Target, a DinB family protein from Chitinophagaceae: MDHANKRTFLLGQFVPLLQQIPSDTLPHWGKMTLQQMTEHFSDYVRLAAGKIVPKEMVTPPSQLPQMLAFLESEKPFRENTPNPLMPEVPAPVRNRSIAEAFAELQGALDQFDATFAANPHLTTLNPFFGDLNFQQNVQLLYKHATHHLRQFGVTIG

Starting binder, a 93-residue minibinder: MSDDDVEALLDAILEELMERYREKVKKKGKMSRRQRFLLATQFFILVNAVEWAFEKKVEASESDDEDDEEEYEYYDELMEELLDQLLKLVFGN

The site includes a hydrophobic surface formed by the target's V58, M67, F70, F77, F128 and F129, and a proline-rich loop running from K75 to A91. The binder's second helix makes most of the contacts, while its first lies along that loop and its third meets the target's Q63 and Q66. All structures and shifts in binding described here are computational predictions, not measurements.

The first variant, N48→Q + W52→Y + Q85→N, is strongly disfavored by the calculation. Q48 keeps the hydrogen bond to the backbone of the target's R78, Y52 keeps tryptophan's partners, and N85 hydrogen-bonds to the target's Q63. The binder's R33 loses its hold on the target loop, but no single change can be blamed.

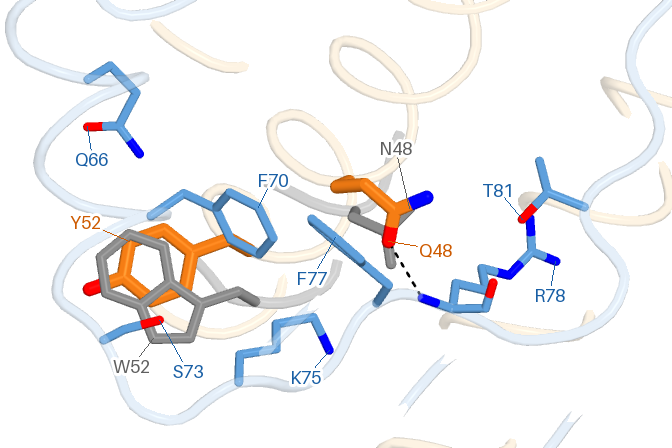
N48→Q and W52→Y near the target's F70, K75, F77 and R78, with old side chains gray, new ones orange and target residues blue. Only one of the repeated predictions is pictured each time, with dashes for its possible hydrogen bonds; a bond that most other predictions lack is treated as absent in the text.

R36→M makes no real difference. Arginine hydrogen-bonds to the backbone of the target's L85 and lies against P87, whereas methionine only grazes L85, so those second-helix contacts seem dispensable here.

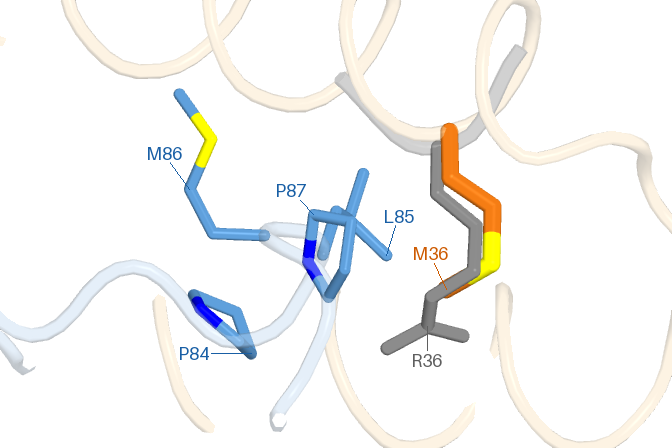
R36→M beside the target's L85, M86 and P87.

The calculation favors L39→H + Q42→H + I45→L, which becomes the best design so far. H39 reaches the target's L85, where leucine had no lasting contact, and H42 keeps glutamine's place on the target's V58 and F128. L45 trades the target's F70 for F77 while retaining M67, F128 and F129. Leucine's different branching may suit this hydrophobic patch, though the gain belongs to the changes as a set.

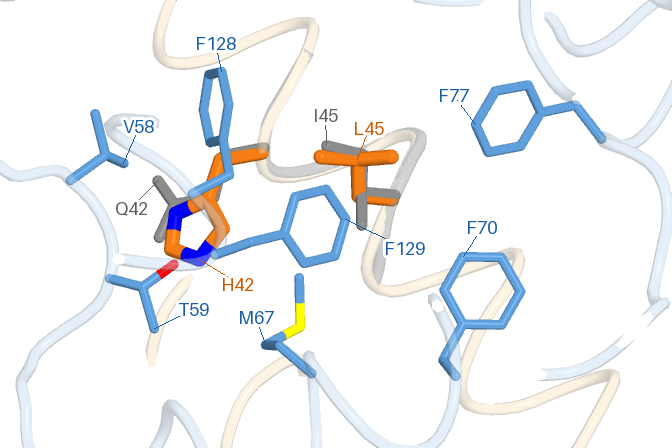
I45→L and Q42→H among the target's V58, M67, F70, F77, F128 and F129.

W52→H is strongly disfavored. Histidine touches the same target residues, A69, F70, S73 and K75, but the binder's A49 loses the target's F70. The smaller, more polar ring probably covers this surface less well than tryptophan.

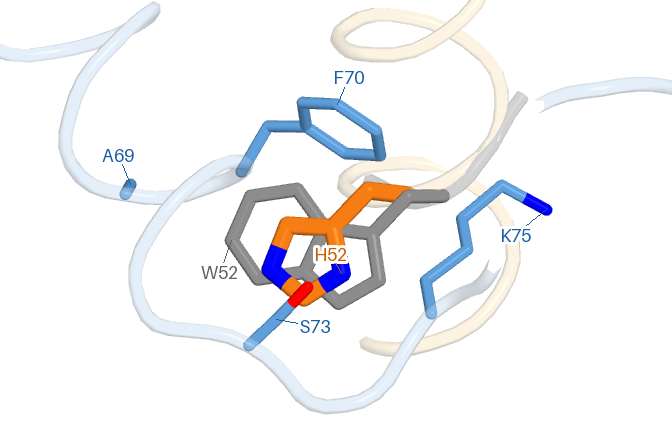
W52→H against the target's A69, F70, S73 and K75.

With R36→E + F43→A + L82→V, the calculation is indifferent. E36 gives up the target's L85, A43 drops a faint contact with the target loop, and V82 still meets the target's Q66. New salt bridges, from the binder's E15 and K26 to the target's R78 and E88 respectively, may offset the losses.

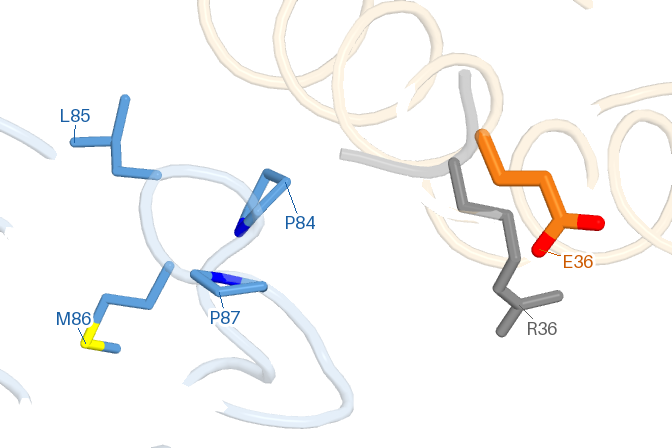
R36→E near the target's P84, L85 and P87.

Y21→L + F43→W + L45→D is disfavored. L21 moves from the target's L85 to P84, and W43 gains a hydrogen bond to the backbone of the target's P82. D45 stays by the target's F128 and F129 but loses M67 and F77. A carboxylate among hydrophobic side chains is the likeliest cost, since it sheds water without finding an opposite charge.

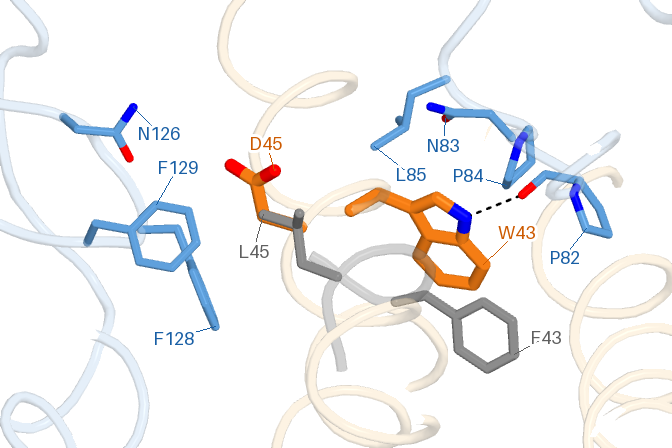
L45→D and F43→W with the target's P82, N83, P84, F128 and F129.

The calculation strongly disfavors L45→A + E55→S + L82→K, and the binder shifts on the target. Of leucine's partners, A45 retains only the target's F128, while S55 loses the salt bridge to the target's K75. K82 leaves the target's Q66 to hydrogen-bond with T59 and Q63, which apparently does not make up for an underfilled patch and a lost charge pair.

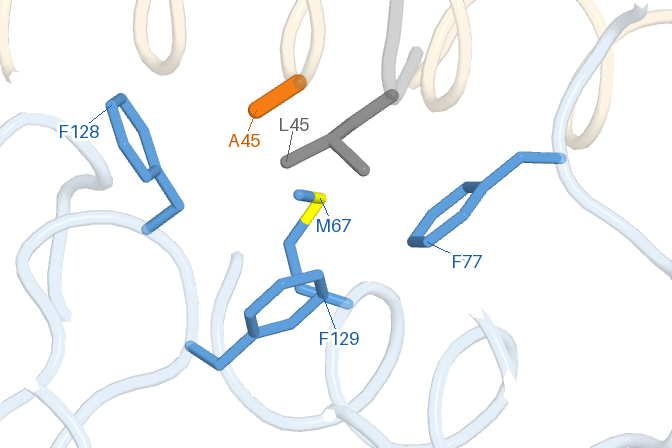
L45→A facing the target's M67, F77, F128 and F129.

A40→G is favored and is carried forward as the best design so far. Alanine rests on the target's L85 and M86 and hydrogen-bonds to N83 through its backbone; glycine only brushes that loop. The target's N83 now bonds to the binder's T41 and F37 backbone, and the binder's R22 bonds to the backbone of the target's P84. Glycine usually destabilizes a helix, but removing the methyl group may let the loop settle more comfortably.

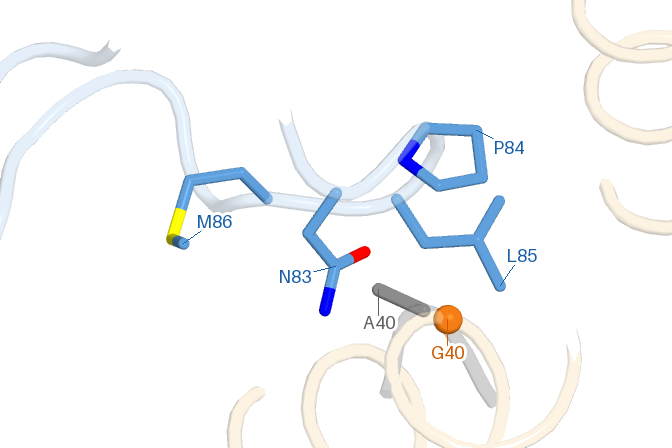
A40→G beside the target's N83, P84, L85 and M86.

R36→Q is disfavored by the calculation. Arginine by now only skims the target's N83 and L85, and glutamine touches P87 instead. The hydrogen bonds from the binder's R22 and F37 to the loop disappear. Since methionine and glutamate were tolerated before G40, the cost may lie in disturbing this newer arrangement.

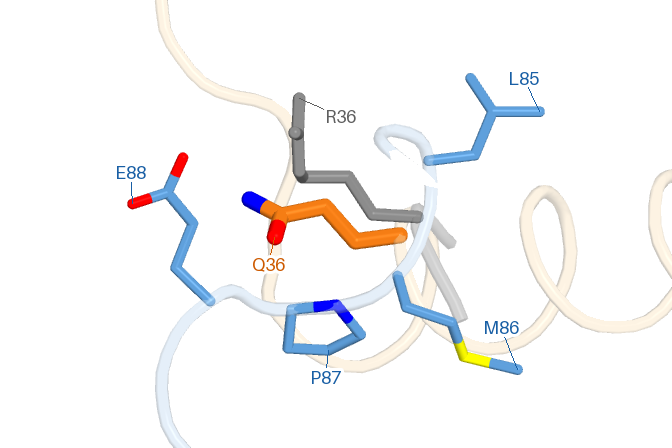
R36→Q near the target's L85, M86 and P87.

G29→P leaves the prediction essentially unchanged. The position lies in a binder loop, where neither residue makes lasting contact with the target.

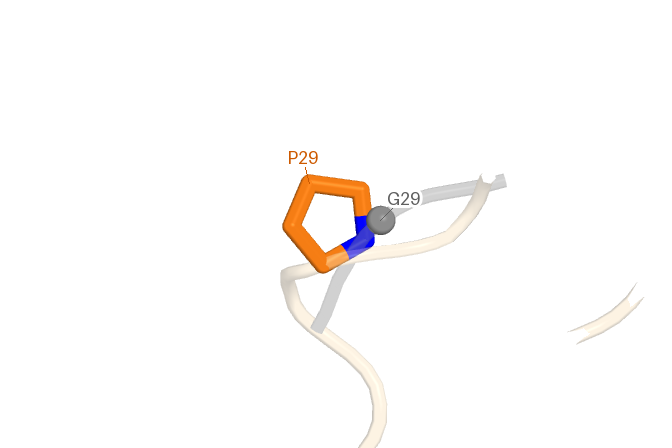
G29→P, with no target residue close enough to be drawn.

D76→N is also neutral. It removes a charge from the binder's third helix, at a position that does not engage the target.

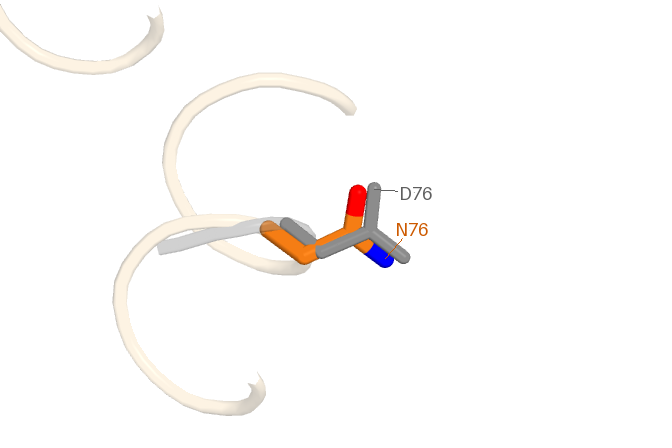
D76→N, with no target residue near enough to show.

F37→I + L45→K + E51→V is strongly disfavored, and no reliable binding arrangement is predicted. The changes replace the ring lying on the target's H40, put a charge where leucine met the target's F77, F128 and F129, and remove a salt bridge to the target's R78. Lysine in the hydrophobic patch is a plausible cause, but there are no dependable new contacts to confirm it.

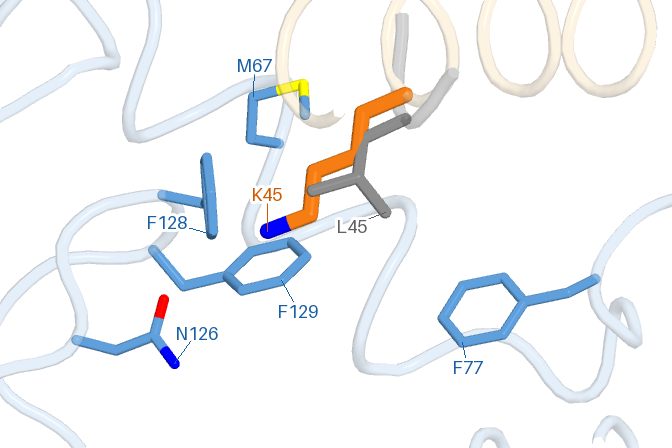
L45→K, overlaid on the earlier design's pose, with the target's M67, F77, F128 and F129.

The calculation neither favors nor disfavors E55→D. The shorter side chain no longer lies against the target's K75 but keeps the salt bridge, suggesting that charge matters more than length here.

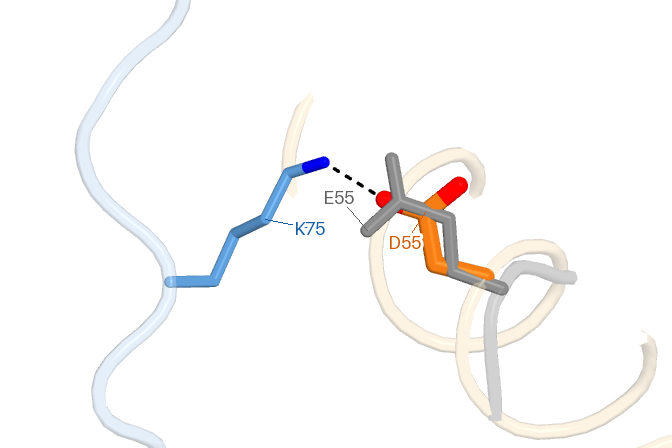
E55→D next to the target's K75.

D4→E + R20→E + F37→E comes out about even. Binder positions 4 and 20 stay clear of the target. E37 loses the ring's contact with the target's H40 but preserves the backbone hydrogen bond to N83, so an aromatic side chain appears unnecessary there.

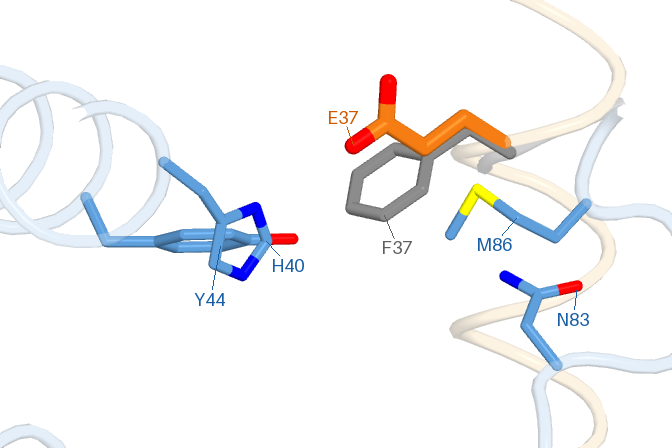
F37→E near the target's H40, Y44, N83 and M86.

R20→E + K24→P + F43→L is disfavored. Positions 20 and 24 touch no target residue, and L43 moves from the target's P84 to N83 and L85. The binder's R22 and F37 lose their hydrogen bonds to the loop, although R36 gains others. E20 was tolerated in the previous variant, so suspicion falls on L43 or on proline distorting the first helix.

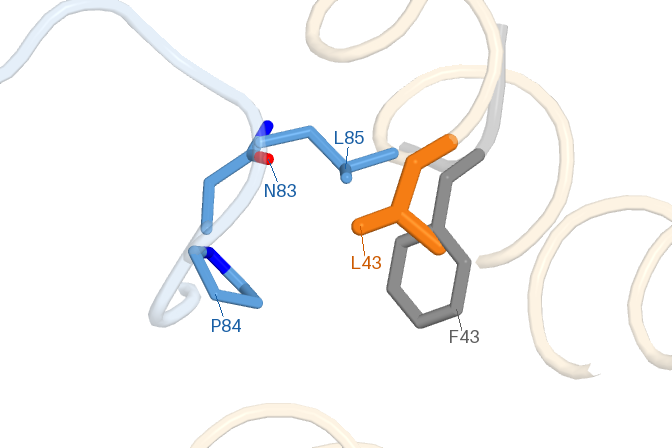
F43→L beside the target's N83, P84 and L85.

R34→A + L45→M + L46→I has little effect on the calculation. Position 34 makes no steady contact, M45 keeps the target's F77, F128 and F129, and I46 sits more firmly on the target's M67. Methionine, hydrophobic and close to leucine in size, seems an adequate substitute.

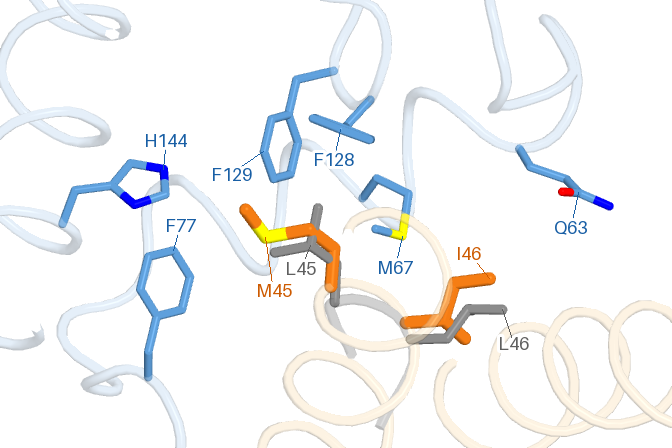
L45→M and L46→I among the target's M67, F77, F128 and F129.

The calculation disfavors A49→Y. Alanine touches only the target's F70, whereas tyrosine also reaches Q66, M67 and F128. However, the binder shifts, and its L14, R22 and V25 lose contacts with the target loop. The ring probably needs more room than the original pose allows.

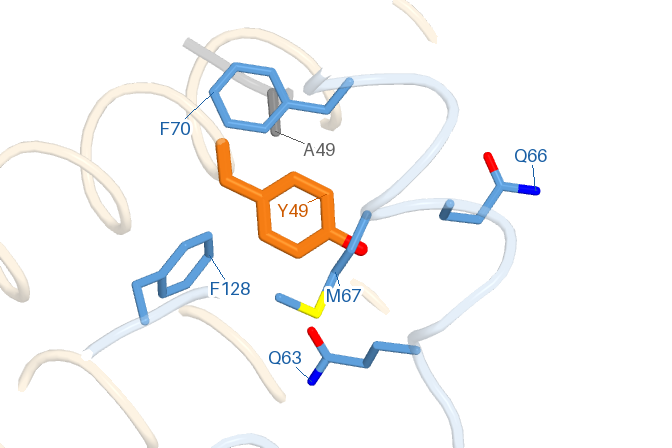
A49→Y among the target's Q66, M67, F70 and F128.

Y21→F + L38→Q + W52→F is roughly neutral. F21 adds the target's P84 to L85, Q38 stays on the target's V58 and F128, and F52 keeps all of tryptophan's partners. Set beside the histidine and tyrosine variants, this suggests that position 52 prefers a largely nonpolar ring, although only histidine was tried alone.

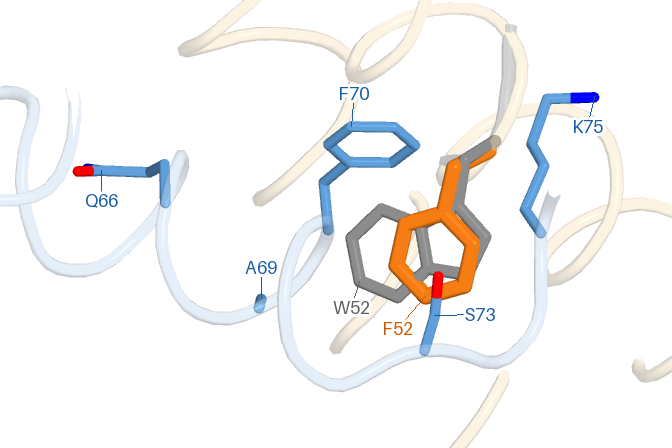
W52→F against the target's A69, F70, S73 and K75.

The best design overall carries L39→H + A40→G + Q42→H + I45→L. The calculation favors it over the start and predicts its interface with confidence.

Final binder: MSDDDVEALLDAILEELMERYREKVKKKGKMSRRQRFLHGTHFFLLVNAVEWAFEKKVEASESDDEDDEEEYEYYDELMEELLDQLLKLVFGN

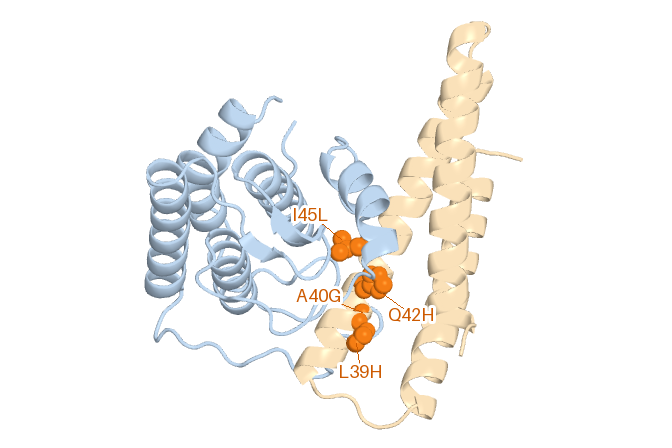
The final complex, with the target pale blue, the binder pale orange and side chains that differ from the start as orange spheres.

The predictions favor a binder whose second helix fits the target's hydrophobic surface closely. Binder position 45 suits leucine or methionine against the target's F77, F128 and F129; every variant with a charge or alanine there is disfavored, though each includes other changes. Around the target's F70, the calculation prefers a small residue at binder position 49 and tryptophan or phenylalanine at 52. Throughout the favored designs, the binder's F44 and N48 meet the target's F77, its L38 and residue 42 cover the target's V58 and F128, and its acidic residues pair with the target's K75 and R78.

Along the target's N83 to L85, the predictions favor glycine at binder position 40, accompanied by hydrogen bonds from R22, T41 and the backbone of residue 37. Binder positions 4, 20, 29, 34 and 76 appear tolerant. They argue against histidine at 52, tyrosine at 49, glutamine at 36 alongside G40, and probably proline within the first helix. Extra contacts are not enough in themselves: tyrosine at 49 gains several and is disfavored, while glycine at 40 gives up its own and is favored.